# Fitting a minibinder to a helical face of a sugar transporter subunit

The chemical problem at this site was to cover a strip of nonpolar side chains while accommodating the charged and polar groups along its margins. The target was the PTS lactose/cellobiose transporter subunit IIA from Bombilactobacillus bombi, and the binder was a three-helix protein of 71 residues. None of these binders was made or assayed, so every structure and outcome is a prediction.

Target sequence: MNDKLVSIAMNIILHAGDARKLISEAGDNIANLQLNKAEKKLQSAHESILLAHKAQTNLLQKEANGENIPYSILFNHAQDTLMATTTEFNCTKQLIKLVKTFIKNKQEEDIK

Starting binder: SSEIDEFVDQQEDKMSKASDEAKRLLKIHLSSVIKILKEEIKKDEDEDEEEEEELIELFEKFIDVLKKMLQ

Folding the sequences together gives this model.
């Protein structure tokens, strides 16, 4: 049993899961127009994503052997989780930009 | 085995510090991997059957720990 490979894959999933919680909370902040809070939550989520990426890099180096088929299933789940979380992060960042643009355009229209 | 139990103990602190969302996500993925590994053993196409059985035992123990933490 390759304990290091299992530990790395679990770390990816756990860090991605922590990031997903923070991203969800940022979404709640956006819904309440608390954009500064949303950005702070995304900064914390980004730190968790970076930890997951660091673990992913270590996993790829060990996987270069090519003989760990049972572990490839767990690794695929971990990589999919990180990719999904990264996408959620990027989408939430774009949502903040959209809301800021909408607020700015509304303010300019009201001045006219 | 005792090696599996020792590894589970080593990982408990890490799992306990993770958010409930992270714990649920890990449980879901481990459950999925167990299912796939059991299907691979049934096919009798995988020469690593003993290692797959050890992983299943390990992941079942992780799931039990996660269930207790999520109560």
């Amino acid at each position: 049993m390759n304990d290091k490979l299992v530990s790395i894959a679990m770390n990816i999933i756990l860090h991605a899961g922590d990031a997903r919680k923070l991203i969800s909370e940022a979404g709640d902040n956006i819904a309440n127009l608390q954009l500064n809070k949303a950005e702070k939550k995304l900064q914390s989520a980004h730190e968790s994503i970076l930890l997951a990426h660091k673990a992913q890099t270590n996993l790829l180096q060990k996987e270069a052997n090519g003989e760990n088929i049972p572990y490839s299933i767990l690794f695929n789940h971990a990589q999919d989780t990180l990719m999904a979380t990264t996408t959620e992060f990027n989408c939430t960042k774009q949502l903040i930009k959209l809301v800021k643009t909408f607020i700015k355009n509304k303010q300019e229209e009201d001045i006219k | 085995s005792s090696e599996i139990d020792e590894f589970v103990d080593q990982q408990e602190d890490k799992m306990s510090k993770a958010s409930d969302e992270a714990k649920r996500l890990l449980k879901i993925h481990l459950s999925s991997v167990i299912k796939i590994l059991k299907e691979e053993i049934k096919k009798d196409e995988d020469e690593d059957e003993e290692e797959e059985e050890e992983l299943i035992e390990l992941f079942e123990k992780f799931i039990d720990v996660l269930k207790k933490m999520l109560q």

The strip included target V6, M10, I13, L14, I73 and L74, bordered by target D3, S7, N11, D18, R20, K21 and H77. Substitutions always refer to the binder. Each variant was built on the current lead, initially the starting binder, and compared with it.

## Around target P70 and H77

The first variant, E52->R, replaced a helix 3 glutamate that rested against target P70. It was far inferior by the score, and no reliable bound arrangement emerged. A long cationic side chain may have been a poor neighbor for the proline ring.

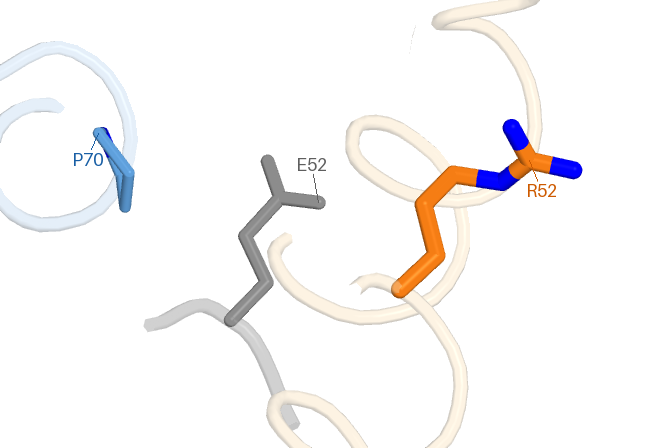
E52->R near target P70, overlaid on the earlier pose, with the old side chain gray, the new one orange and target residues blue. Only one of the repeated predictions is pictured each time, with dashes for its possible hydrogen bonds; the text follows the consensus of the predictions, so the two can differ.

V33->Y, D48->S and L55->T came together. V33 had touched target I73, L74 and H77, D48 target P70, and L55 target M1, P70 and Y71. The variant underperformed badly in silico. Y33 kept target I73 and L74 but not H77, S48 made no lasting contact, and T55 only grazed target M1. Thinner packing probably contributed, though no one substitution could be blamed.

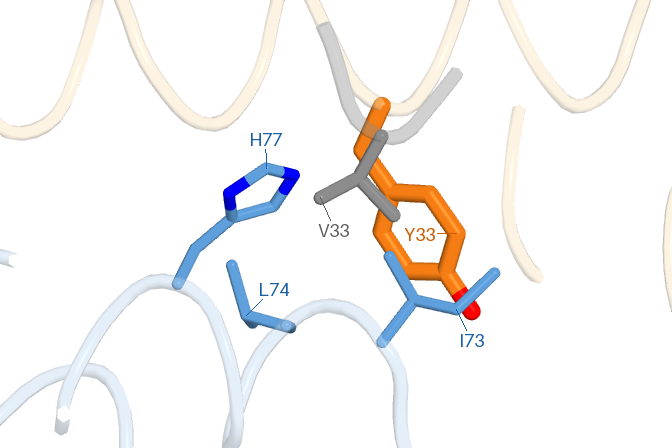
V33->Y with target I73, L74 and H77.

E52->M revisited the glutamate beside target P70. This variant was superior by the score and became the current lead. M52 still lay against the proline, while binder H29 lost its hydrogen bond to target H77. A flexible, uncharged side chain plausibly suited the nonpolar ring better than glutamate or arginine.

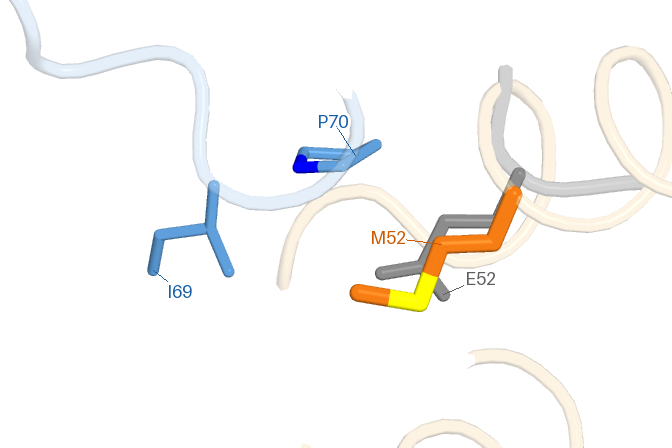
E52->M with target I69 and P70.

L25->E and S32->N altered helix 2, where L25 had packed against target I13 and T81 and S32 had hydrogen-bonded to target H77. The pair was expected to reduce affinity sharply. E25 formed a salt bridge with target R20, and N32 scarcely reached target H77. The ion pair evidently did not offset the other changes, but the cost could not be divided between the positions.

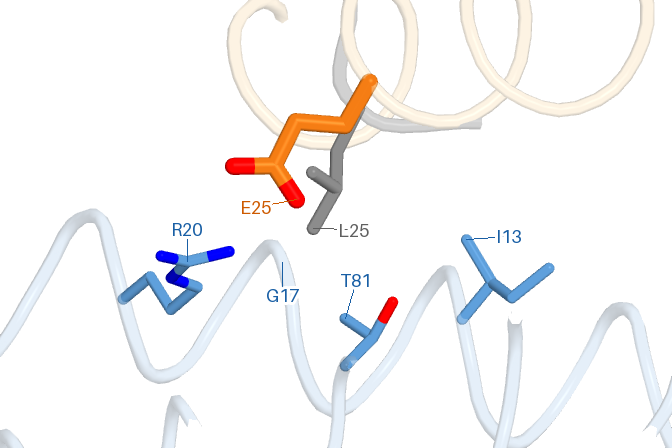
L25->E with target I13, G17, R20 and T81.

## The nonpolar strip and its borders

Q11->A removed a glutamine that only brushed target S7 and M10, while F59->Y added a hydroxyl to a ring lying on target L74. The variant was about level by the score and was not kept. A11 met target M10 and Y59 reached target V6 as well as L74, but binder K14 and S32 lost hydrogen bonds to target N11 and H77. Gains and losses may have cancelled.

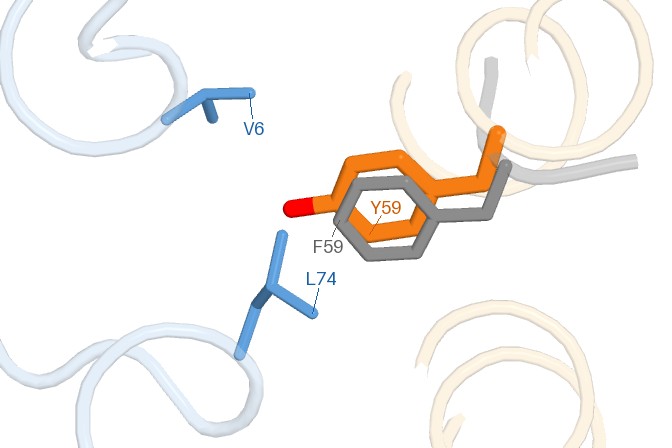
F59->Y with target V6 and L74.

S32->T, M52->E and L55->F changed the residues touching, respectively, target H77, target P70, and target M1, P70 and Y71. The result was far inferior by the score, with no dependable docking. Restoring glutamate presumably gave back the methionine's advantage, but the other two effects were unknown.

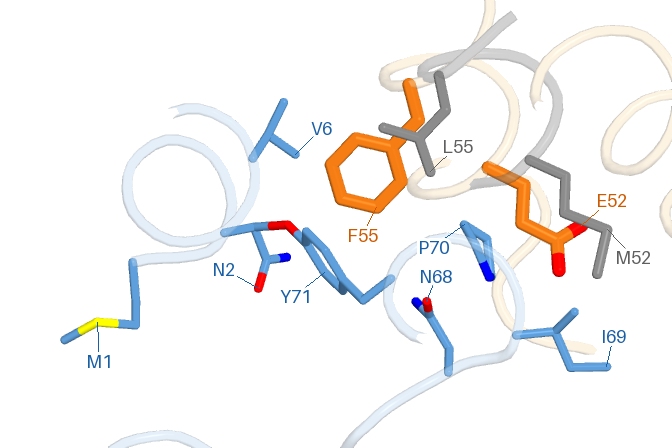
L55->F and M52->E with target M1, V6, P70 and Y71.

A22->G deleted a methyl group nestled against target L14, G17 and D18. It underperformed in silico. G22 retained only faint contact with all three, and binder E21 shifted from target K21 to G17. The methyl probably filled a shallow hollow, and glycine may also have loosened helix 2.

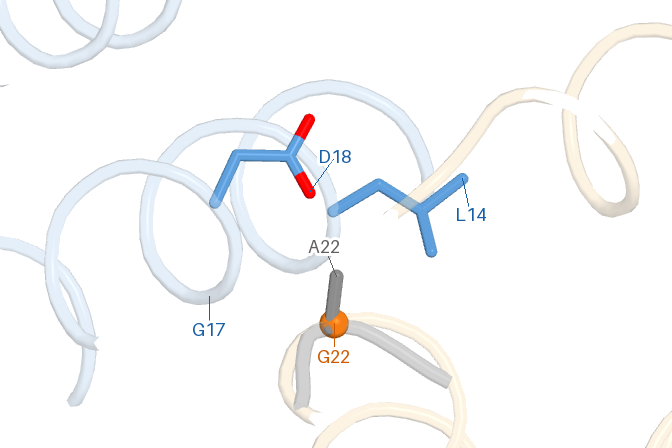
A22->G with target L14, G17 and D18.

L55->I rearranged the side chain that spanned target M1, P70 and Y71, and it was expected to reduce affinity. I55 held on to target P70 and Y71 but lost M1. Branching closer to the backbone may have limited its reach.

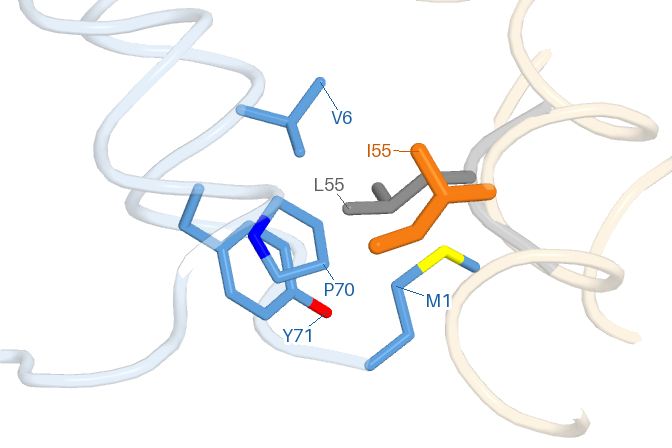
L55->I with target M1, V6, P70 and Y71.

Next came S19->E, E51->S and F62->L. The loop residue S19 had hydrogen-bonded to target D18 through both backbone and side chain, E51 had bonded to and packed against target Y71, and F62 had covered target M10. The variant fell far below the current lead by the score and could not be placed with confidence. Repulsion between E19 and target D18 was one plausible cause, and the two shortened side chains were others.

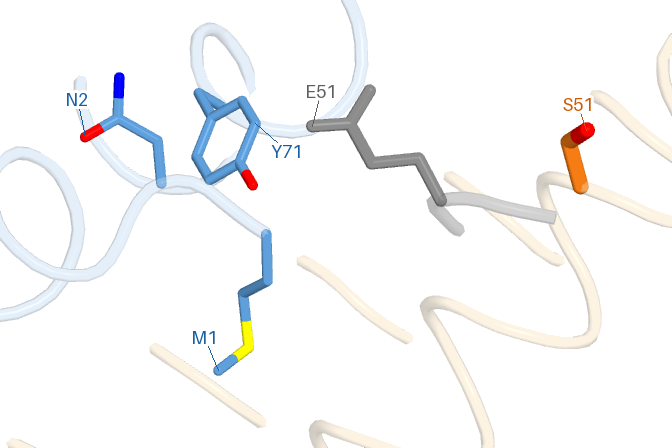
E51->S near target M1, N2 and Y71, overlaid on the earlier pose.

F7->V, L26->Q and L58->D replaced three hydrophobic residues. F7 had contacted target M1, D3 and V6, L26 target M10, I13 and L14, and L58 target M1 and V6. A large reduction in affinity was expected, and no credible complex was found. Shrinking one side chain and making two polar likely left the strip poorly covered.

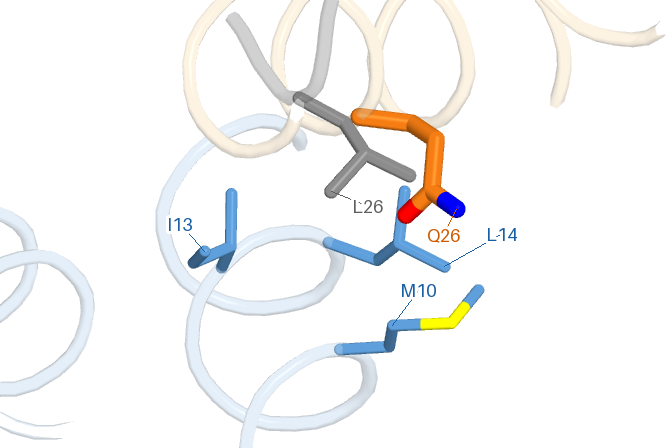
L26->Q near target M10, I13 and L14, overlaid on the earlier pose.

## From the target's N-terminus to the patch at L14

E3->R changed a residue with no stable target contact, and H29->A trimmed one that packed against target I13 and H77 and hydrogen-bonded to target T81. The variant outperformed the current lead in silico and replaced it. R3 formed a salt bridge with target D3, packed against target M1 and bonded to its backbone. A29 still touched target H77, although binder S32 lost its bond there. Better charge pairing, less crowding at position 29, or both could have explained the gain.

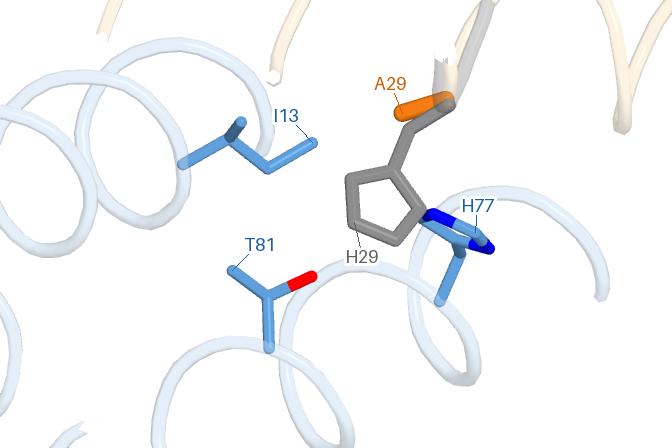
H29->A with target I13, H77 and T81.

A18->N enlarged a loop residue in light contact with target L14 and D18. It was far inferior by the score, and its binding mode was unresolved. The faint original contacts explained little, but the loop may have had no room for a larger side chain.

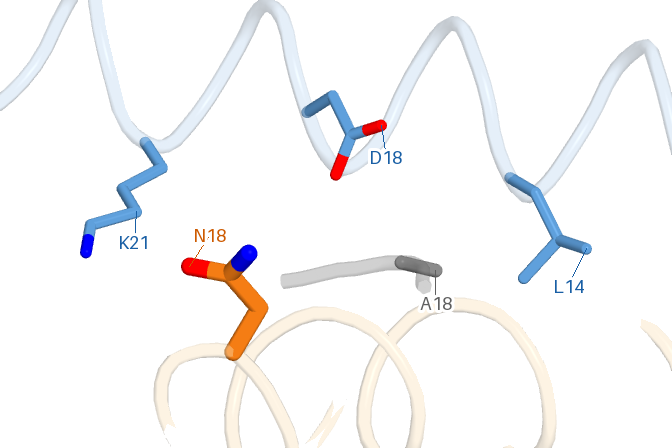
A18->N near target L14, D18 and K21, overlaid on the earlier pose.

L26->W, A29->Q and V33->M added bulk along helix 2, where L26 had met target M10, I13 and L14, A29 target H77, and V33 target I73 and L74. The combination underperformed severely in silico and yielded no trustworthy pose. Three larger side chains on one face may have held the helix off the target.

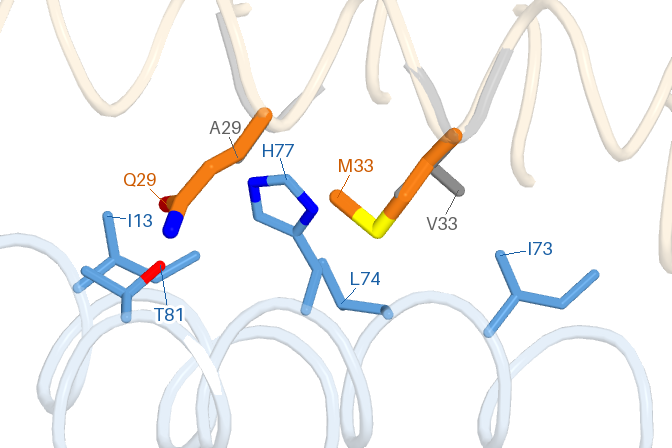
V33->M and A29->Q near target I13, I73, L74, H77 and T81, overlaid on the earlier pose.

A18->M, L25->I and L26->M were all nonpolar exchanges. A18 had skimmed target L14 and D18, L25 now leaned on target R20, and L26 sat on target M10, I13 and L14. Affinity was expected to drop greatly, and the model did not settle on a complex. Preserving hydrophobicity was not enough, which suggested that shape mattered at one or more of these positions.

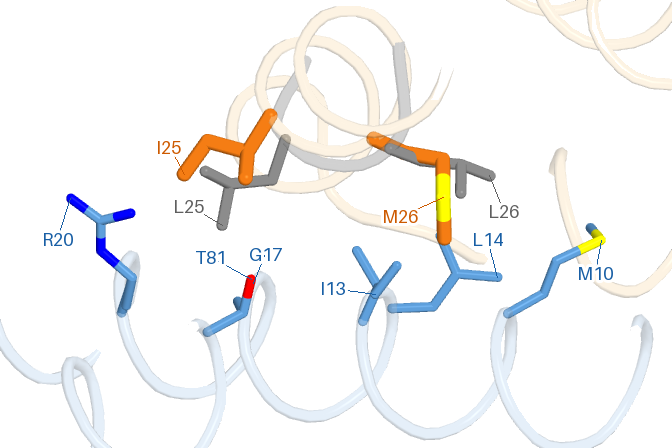
L25->I and L26->M near target M10, I13, L14 and R20, overlaid on the earlier pose.

K14->P, E51->D and L58->I followed. K14 had hydrogen-bonded to target S7 and N11 and packed against N11 and L14, E51 had engaged target Y71, and L58 had touched target M1 and V6. The variant was far inferior by the score, with its placement left uncertain. Proline could not supply lysine's hydrogen bonds and may have distorted helix 1, though it was not tried alone.

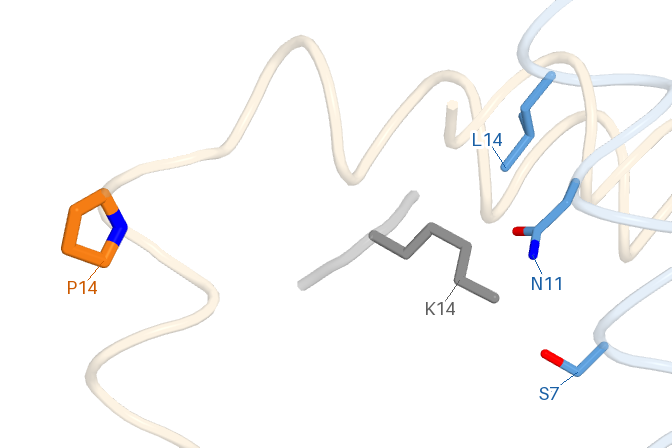
K14->P near target S7, N11 and L14, overlaid on the earlier pose.

## Helix 2 and its polar neighbors

S32->W put a large ring where serine now made only marginal contact with target H77. It performed about the same in silico, so serine stayed. W32 packed against the histidine, while binder R3 lost its contacts with target M1. The position apparently had room for bulk but gained little from it.

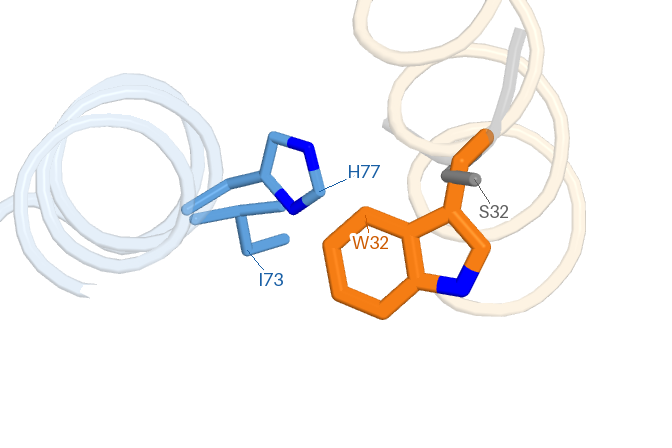
S32->W with target I73 and H77.

A18->R, E21->N and L37->G replaced an alanine lightly touching target L14 and D18, a glutamate against target K21 and a leucine against target P70. The variant underperformed by a wide margin in silico. R18 packed on target L14 and formed a salt bridge with target D18, and N21 bonded to the backbone of target G17. G37 made no persistent contact, and binder R3, I4 and Q11 lost packing on target M1 or M10. Loop crowding or a weakened helix may have outweighed the new polar bonds.

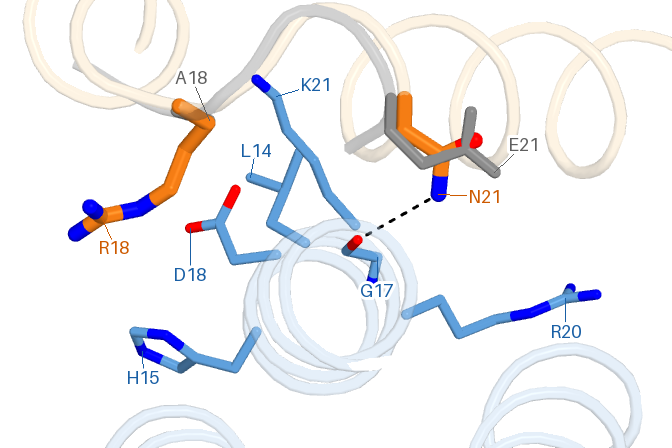
E21->N and A18->R with target L14, G17, D18 and K21.

A22->P altered the alanine lying against target L14 and G17. It was expected to reduce affinity greatly. P22 kept both contacts, but binder S19 lost its hydrogen bonds to target D18, and binder Q11 left target M10. Proline probably disturbed the junction between the loop and helix 2.

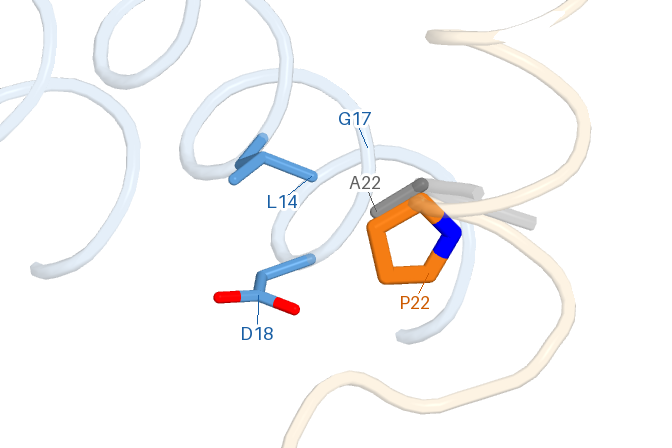
A22->P with target L14, G17 and D18.

E21->W, L25->D and L55->E replaced residues that packed, respectively, against target K21, target R20, and target P70 and Y71. The variant was superior by the score and became the current lead. W21 spread across target G17, R20, K21 and S24, D25 formed a salt bridge with target R20, and E55 touched target M1. Binder Q11 and K14 gained hydrogen bonds to target S7, while binder R3 and I4 lost target M1.

The indole plausibly covered the surface left open by glycine and the aliphatic stems of the basic residues. No substitution was isolated, however, and a salt bridge from position 25 had also appeared in the much poorer variant carrying L25->E.

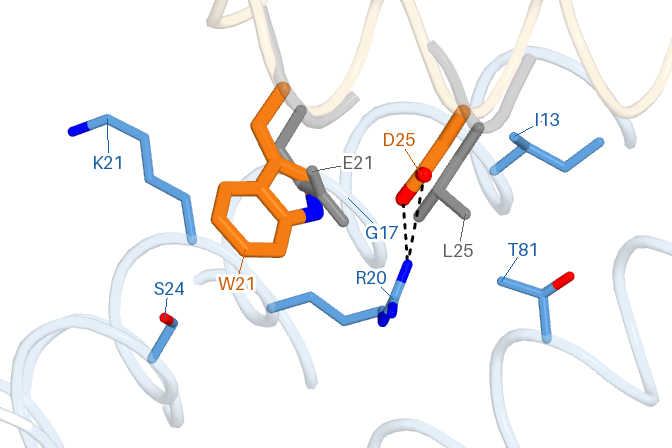
E21->W and L25->D with target G17, R20, K21 and S24.

## The assembled interface

That variant was the best overall, far superior to the starting binder by the score and with a confidently predicted interface. It carried E3->R, E21->W, L25->D, H29->A, E52->M and L55->E.

Final binder: SSRIDEFVDQQEDKMSKASDWAKRDLKIALSSVIKILKEEIKKDEDEDEEEMEEEIELFEKFIDVLKKMLQ

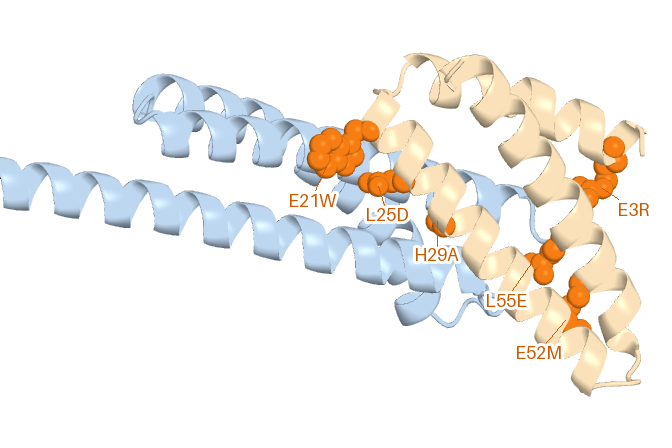
The whole final complex, with the target pale blue, the binder pale orange and side chains that differ from the start as orange spheres.

The predictions favored a nonpolar center. Binder F7 and F59 covered target V6, binder M15, L26 and F62 met target M10, and L26 also reached target I13 and L14. Binder L30, V33, I36 and F59 covered target I73 and L74 between them. Alanine was preferred at binder positions 18 and 22, beside target L14, and was sufficient at 29. Methionine was the best residue tried at 52, although its contact with target P70 was absent from the final model.

At the margins, the favored design paired binder R3 with target D3 and binder D25 with target R20, and laid binder W21 across target G17, R20, K21 and S24. It hydrogen-bonded to target S7 and N11 through binder Q11 and K14, and to target D18 through binder S19. Most of these preferences came from combined substitutions and were less certain than those at 18, 22 and 52.

The predictions argued against larger residues at binder position 18, glycine or proline at 22, arginine at 52 and isoleucine at 55. Every variant that replaced binder L26 also fared badly, though always alongside other changes. New salt bridges accompanied both gains and losses, so the modelled target appeared to reward them only when the surrounding fit was also good.